# Designing a nanobody against peptide methionine sulfoxide reductase

The target is peptide methionine sulfoxide reductase from Paracoccaceae.

Target sequence: MTDLFRAALDAIPESYSEGIFEGRRYRIEKAVLAEDRSVKLVARELGGRDYVSLNHYRLARGDQLRPCEMLEAKVRAFVIGVKPIEV

Starting nanobody, numbered sequentially rather than by an antibody scheme: ELQLVESGGGLVQAGGSLTVSCAASGFTFSDYAMGWSRQAPGKERELVAYILLAGLTHYEDTVKGRFTISRDNAKNTLYLQMNSLKPEDTAMYYCARFSSETAEPDYWGQGTQVTVSG

This is the structural model for those sequences.
Amino acid sequence: MTDLFRAALDAIPESYSEGIFEGRRYRIEKAVLAEDRSVKLVARELGGRDYVSLNHYRLARGDQLRPCEMLEAKVRAFVIGVKPIEV
Amino acid sequence: ELQLVESGGGLVQAGGSLTVSCAASGFTFSDYAMGWSRQAPGKERELVAYILLAGLTHYEDTVKGRFTISRDNAKNTLYLQMNSLKPEDTAMYYCARFSSETAEPDYWGQGTQVTVSG
């Protein structure tokens, strides 16, 4: 069974989407690269200053989450907790 | 106070169907991924299915196509519809809430017993 973090990351639509996290609205850009071996996600709060940035690599030795200059807990909480919005 | 209360378990013949439910309280239900785990006698607890905030679902391979997880955020209730039941599905079924920080279950109910005969 796919672990919950990977399932949550996969559920976020590719390209542009929006979501609600902790009552705040975010614009999300998700890019899938290298034939699905690499995922890049950047989210920016609309009307605020928060942002989330991460890379996720799907390597033969296992998945690797790489937050971009922020805590791993922050990026995991966002990916697991964001509620996608149909735009 | 956080509570997860399972119900709907019982005895059912192989090939039969059963729905178990989990009533949640004490937290904002719609903010959490939720799941069902089960534990058969002498075995470790195993995750059976989970459902994300927006309703996307995932299943263990041995139940895929037979079990359906769903949620009703207005009623704070999680469901597991089990069809084509097999004796190996016999277990205590537990409702689980997933931590938004670890992506692992952080709270469990007391469970509801499902017994499949034949």

Every structure and outcome here is a computed prediction, with no laboratory measurement behind it.

## The CDR loops around target L4, A11, I80 and K83

Design 1 applies D31A/L56W to the starting nanobody, which is the parent sequence until a variant outranks it. Binder D31 forms a salt bridge with target K83, and binder L56 rests against target A11. True or false: this variant binds less tightly than the parent sequence.

Prediction: True, it binds less tightly. The variant cannot be placed reliably on the target, so its contacts are unknown. The missing charge, the bulky tryptophan or both could be responsible.

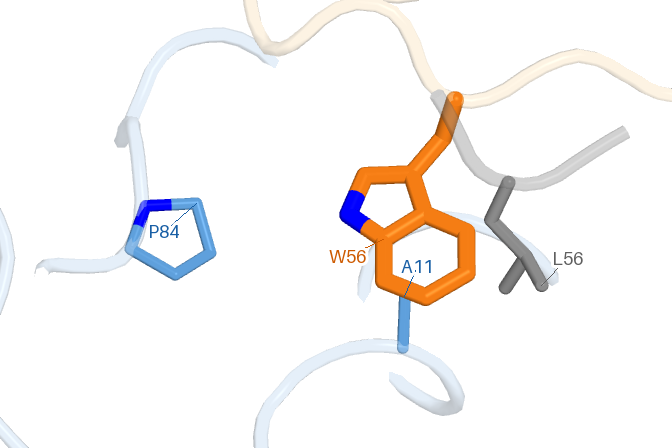
L56W beside target A11 and P84, with the old side chain in gray, the new one in orange and target residues in blue. Here and below, any dashes link polar atoms that lie close in one sampled model; the discussion ignores those that don't recur across predictions.

Design 2 combines S30D/A103P. Binder S30 in CDR1 hydrogen-bonds to target K83, while A103 in CDR3 sits against target L4 and I80. Is this variant worth pursuing for binding?

Prediction: No, it binds worse. No dependable structure of the complex emerges. Proline restricts the backbone and might distort CDR3, but this pair alone cannot assign blame.

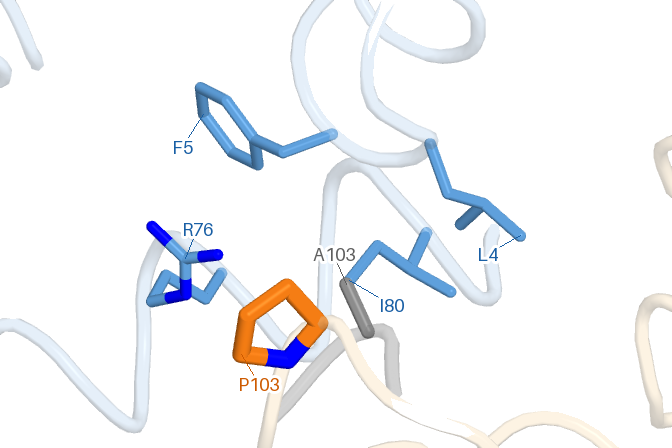
A103P, laid onto the parent's pose, with target L4, F5, R76 and I80.

Design 3 makes the single change S99R, at a CDR3 serine that only grazes target I80. How would you classify its effect on affinity: enhancing, neutral or detrimental?

Prediction: Detrimental. The binding geometry is uncertain, and serine's faint contact does not explain the loss. Perhaps a long, charged arginine is incompatible with the shape of the loop.

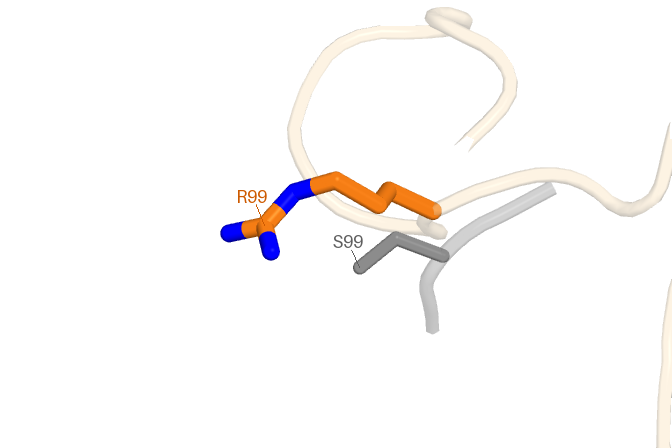
S99R, laid onto the parent's pose, with no target residue near enough to draw.

Design 4 carries A33K/S100L. Binder A33 just reaches target L4, and binder S100 brushes target R76, A77 and I80. Does the pair leave the nanobody binding better or worse than the parent sequence?

Prediction: Worse. The new contacts cannot be read with confidence. Burying a lysine beside the hydrophobic target L4 would plausibly be costly, although the two changes are not separated here.

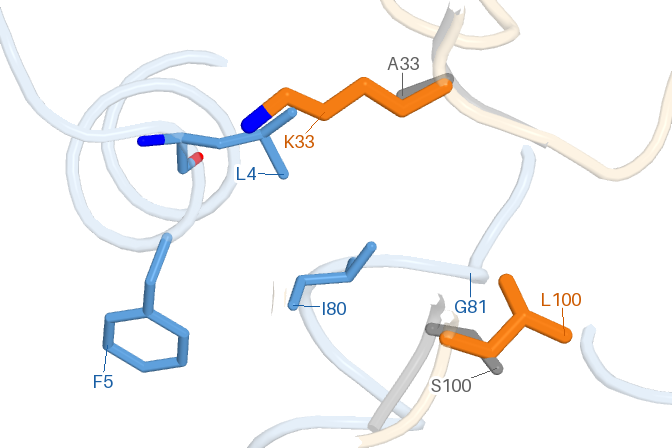
A33K/S100L, laid onto the parent's pose, with target L4, F5, I80 and G81.

## The target's N-terminus and K83

Design 5 introduces Y50L/L56Y in CDR2. Binder Y50 lies against target M1, L4 and A7 and hydrogen-bonds to the backbone of target T2 and D3; binder L56 touches target A11. Is this variant a weaker or stronger partner?

Prediction: Weaker, it appears. There is no trustworthy pose to inspect. Leucine lacks both the ring and the hydroxyl of Y50, a likely cost, though the larger residue at 56 may also matter.

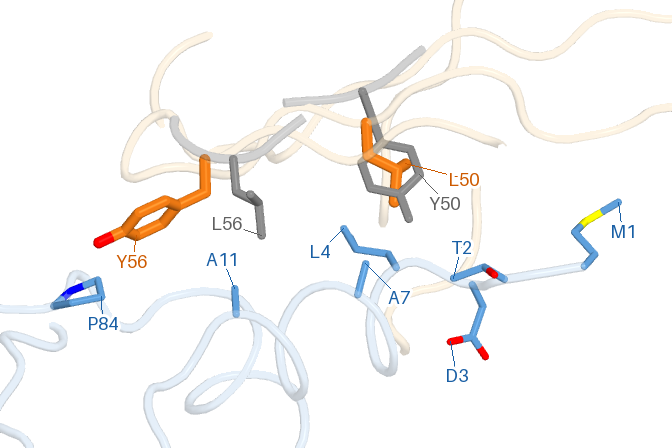
Y50L/L56Y with target M1, T2, D3, L4, A7, A11 and P84.

Design 6 is D31W, which replaces the binder's salt-bridge partner for target K83. True or false: this variant binds less tightly than the parent sequence.

Prediction: True, its hold is looser. Where the tryptophan settles is unclear. Both designs that remove D31 fall behind, one with a small replacement and one with a large one, suggesting that the negative charge is useful beside the target's lysine.

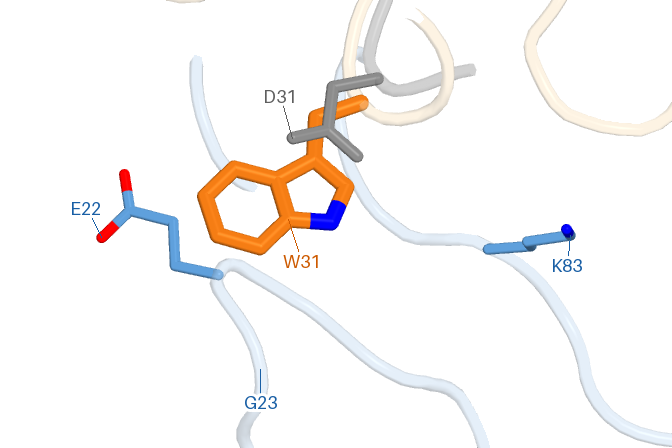
D31W near target E22, G23 and K83.

Design 7 takes Y50L alone, replacing the tyrosine that lies along the target's N-terminus while leaving binder L56 intact. Is it worth pursuing for binding?

Prediction: No, binding is worse. The complex is again poorly defined, but Y50L is evidently enough to cause a decline. Hydrophobic character alone seems insufficient where tyrosine offers both a flat packing surface and hydrogen bonding.

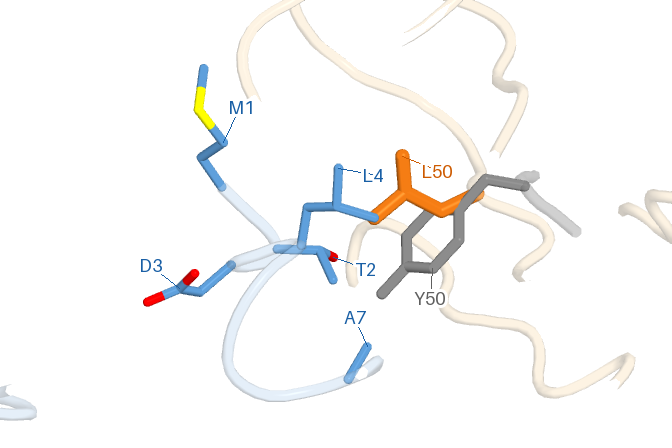
Y50L with target M1, T2, D3, L4 and A7.

Design 8 isolates S30D, at the binder serine that hydrogen-bonds to target K83. Is the effect on affinity enhancing, neutral or detrimental?

Prediction: Neutral. D30 makes only glancing contact with target K83, so placing an acid near a lysine does not guarantee a salt bridge. The result also points to A103P as the likelier problem in design 2. The starting nanobody remains the parent sequence.

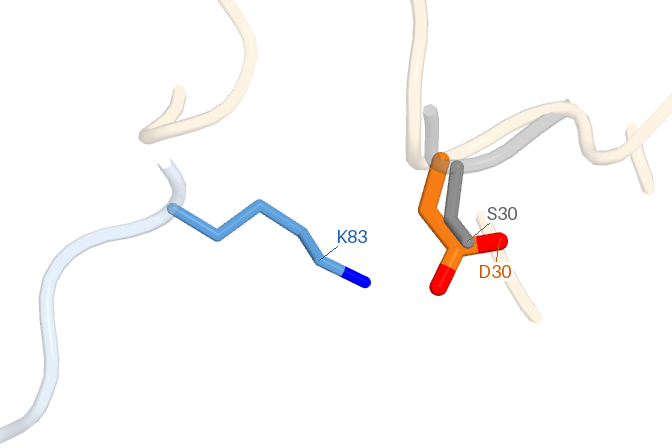
S30D beside target K83.

## CDR2, CDR3 and the target's helices

Design 9 pairs H58N/S100L. Binder H58 leans on target A7, and binder S100 skims the helical target residues R76, A77 and I80. Does the nanobody now bind better or worse than the parent sequence?

Prediction: Far better, and this becomes the parent sequence. N58 contacts target M1 and hydrogen-bonds to target T2. L100 packs against target A77 and I80, with a hydrogen bond between its backbone and that of A77. Binder L52 gains contact with target L4, while binder A103 loses target L4 and I80.

Leucine probably covers the nonpolar helix surface more fully than serine, while asparagine may help secure the N-terminus. Neither can take sole credit. Since S100L is compatible with a large predicted gain, A33K becomes the main suspect in design 4.

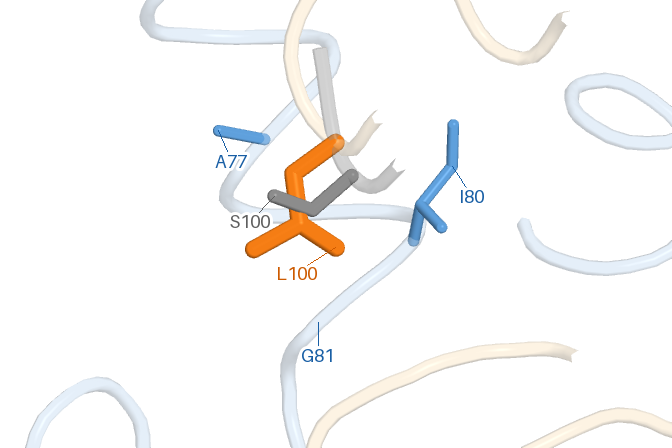
S100L with target A77, I80 and G81.

Design 10 adds A33V/A54M. Binder A33 is at the edge of contact with target L4, and binder A54 sits against target P84. Is the variant a weaker or stronger partner?

Prediction: Stronger, it appears, and both changes join the parent sequence. V33 now packs against target L4, and M54 keeps the contact with target P84. Elsewhere, binder L100, E101 and A103 pick up target G81, A73 and L4, respectively, while binder L52 lets go of L4. Larger nonpolar side chains may fill space that alanine leaves empty, though their separate contributions are unknown.

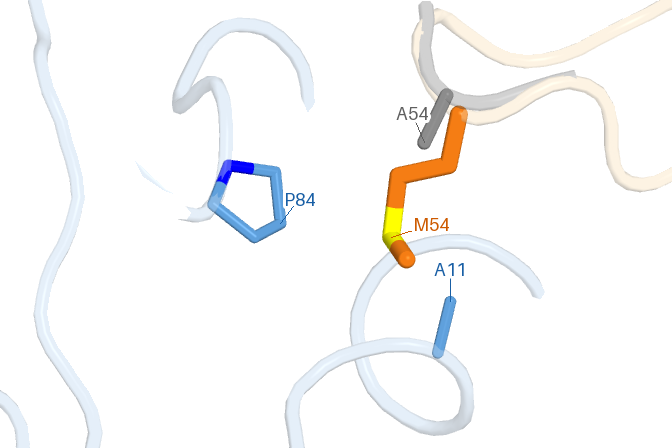
A54M beside target A11 and P84.

## The aromatic residues around target M1 and L4

Design 11 makes Y50I/Y59F. In the current parent sequence, Y50 covers target M1, L4 and A7 and hydrogen-bonds to the backbone of target T2. Binder Y59 only brushes target M1. True or false: this variant binds less tightly than its parent.

Prediction: True, and by a wide margin. No convincing arrangement of the partners emerges. Given the result for Y50L, losing the tyrosine at 50 is the likelier cause, but Y59F is not tested alone.

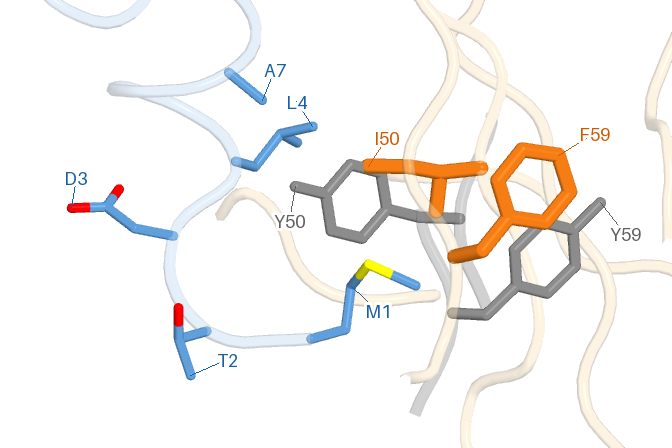
Y50I/Y59F with target M1, T2, D3, L4 and A7.

Design 12 is F98L, at the CDR3 phenylalanine that presses against target L4. Is this variant worth pursuing for binding?

Prediction: No, it binds far worse. L98 still packs against target L4, so the contacts do not explain the drop. The broader aromatic ring may fill this space better or support the shape of CDR3.

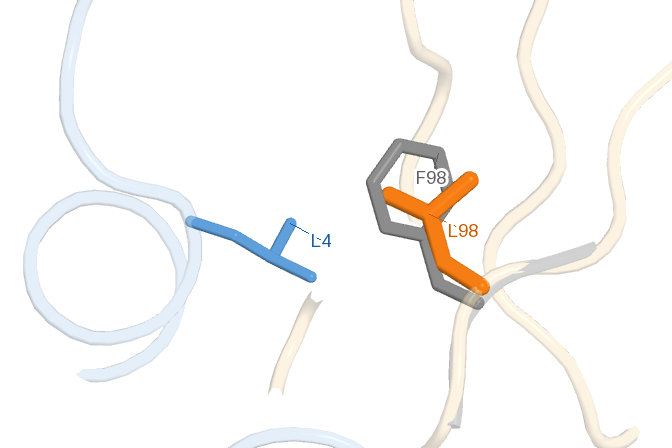
F98L beside target L4.

Design 13, Y50G, removes the binder side chain that touches target M1, L4 and A7 and bonds to the T2 backbone. Would you call its effect on affinity enhancing, neutral or detrimental?

Prediction: Strongly detrimental. The pose is too uncertain to interpret. Glycine presumably leaves a gap beside the target's N-terminus, with nothing to replace the tyrosine's packing or hydrogen bonding.

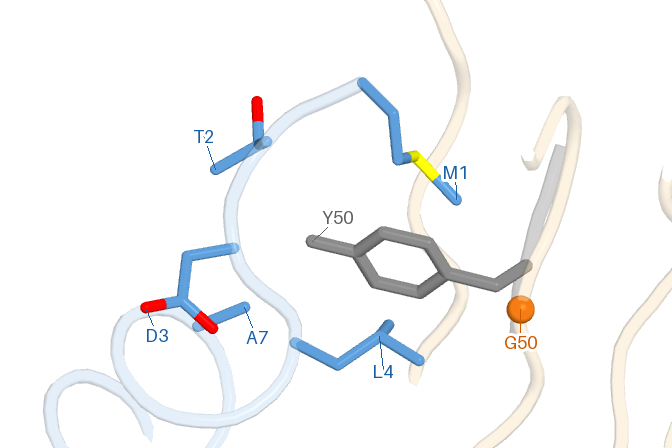
Y50G with target M1, T2, D3, L4 and A7.

## The target's C-terminal region and the L4 patch

Design 14 makes the change L53I in CDR2, where leucine meets target G81 and K83. Does it leave binding better or worse than in the parent sequence?

Prediction: Better, and I53 is carried forward. Isoleucine touches the same target residues, while binder E101 gains a backbone hydrogen bond to target R76. The local contacts offer no clear explanation. Branching closer to the backbone may subtly adjust how the nanobody sits against the end of the helix.

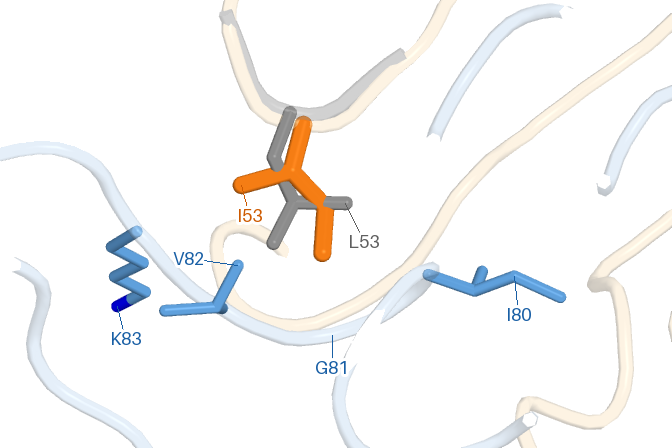
L53I with target I80, G81, V82 and K83.

Design 15 introduces T102Q, at a CDR3 threonine that scarcely reaches target R76. Is this variant a weaker or stronger partner?

Prediction: Apparently neither, so the parent sequence stands. Q102 stays on the fringe of target R76. Binder N58 gains a hydrogen bond to target T2, while binder L100 loses its backbone bond to target A77. Position 102 probably contributes little with either polar side chain.

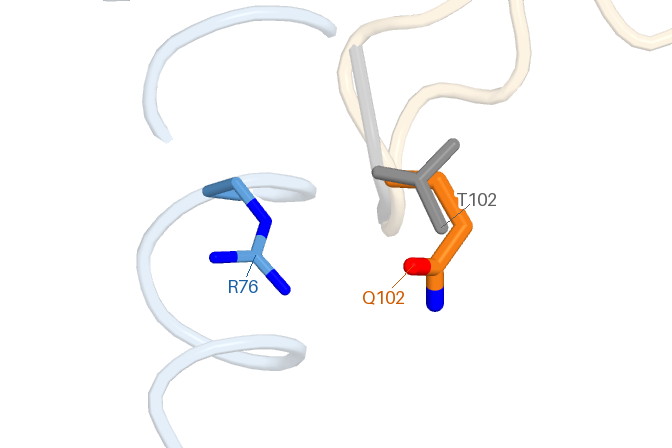
T102Q beside target R76.

Design 16 combines F98L/E101R. Binder F98 contacts target L4, while binder E101 rests on target A73 and makes a backbone hydrogen bond to target R76. True or false: this variant binds less tightly than the parent sequence.

Prediction: True, much less tightly. L98 retains contact with target L4, but R101 only skims target A73 and R76. Binder L100 loses its backbone bond to target A77, although binder N58 gains a hydrogen bond to target T2. A positive charge near target R76 could be unfavorable, but F98L alone already brings a large predicted loss, so the cost of E101R is unresolved.

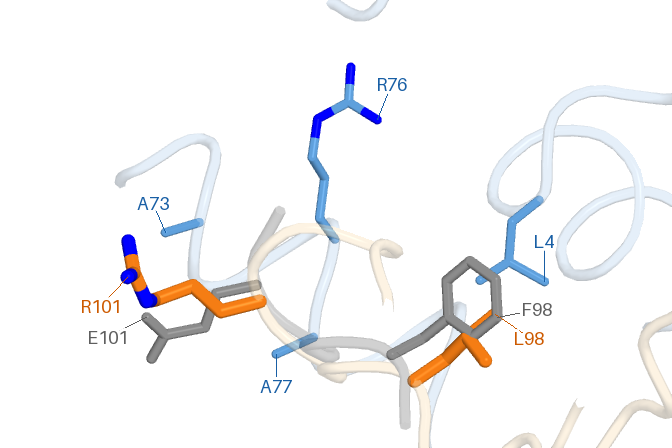
F98L/E101R with target L4, A73, R76 and A77.

Design 17 carries Y50W/L100V. Binder Y50 engages target M1, T2, L4 and A7. Binder L100 covers target A77, I80 and G81 and shares a backbone hydrogen bond with A77. Is this variant worth pursuing for binding?

Prediction: No, it binds far worse. Its placement on the target is unreliable. Tryptophan is aromatic but bulkier than tyrosine and lacks its hydroxyl, while valine has less reach than leucine. Either mismatch, or both, could account for the loss.

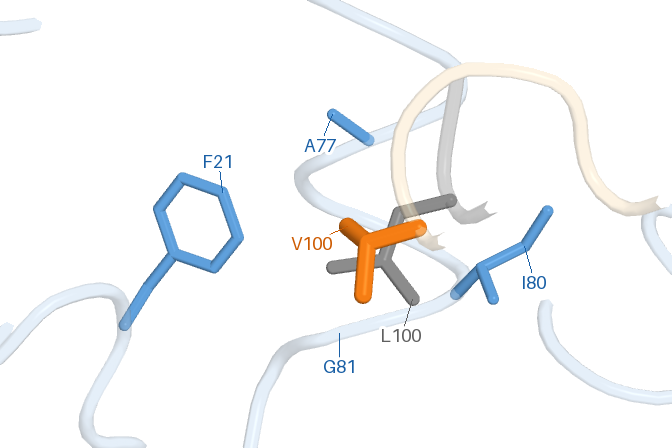
L100V with target F21, A77, I80 and G81.

## The whole interface

The best design overall is design 14, which carries A33V/L53I/A54M/H58N/S100L. It is predicted to bind far better than the starting nanobody, and its interface is modelled with confidence.

Final sequence: ELQLVESGGGLVQAGGSLTVSCAASGFTFSDYVMGWSRQAPGKERELVAYILIMGLTNYEDTVKGRFTISRDNAKNTLYLQMNSLKPEDTAMYYCARFSLETAEPDYWGQGTQVTVSG

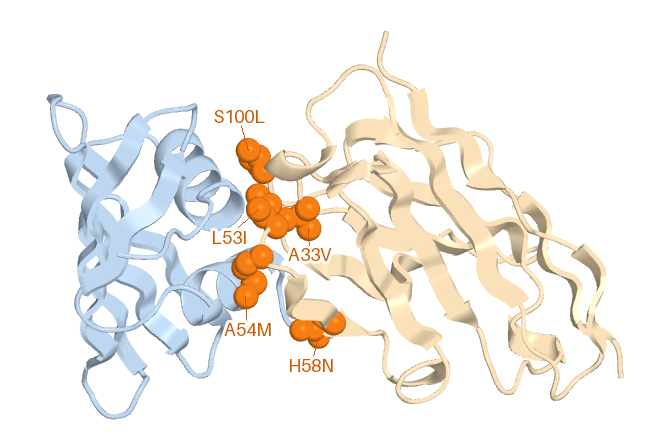
The final complex, with the target in pale blue, the binder in pale orange and the side chains that differ from the start as orange spheres.

At the target's N-terminus, the predictions favor tyrosine at binder position 50, combining ring packing with a hydrogen bond to the target backbone, and phenylalanine at 98 against target L4. Binder V33 and A103 add small nonpolar surfaces around that leucine. Binder L47 and N58 meet target M1, with N58 also bonding to the T2 backbone, and binder L52 covers target A7 and A8.

Toward the target's C-terminus, they favor nonpolar packing with polar residues alongside. Binder L100 lies on target A77, I80 and G81, next to E101 on target A73 and R76. Binder I53 meets target G81 and K83, and M54 spans target A11 and P84. An acidic residue at binder position 31 pairs with target K83. Support for V33, M54, N58 and L100 comes only from paired changes, while S30D and T102Q look neutral.

The predictions argue most clearly against replacing binder Y50, reducing F98 to leucine, giving up the charge of D31 or placing arginine at 99. Lysine at 33 and proline at 103 also look best avoided, although that evidence is indirect.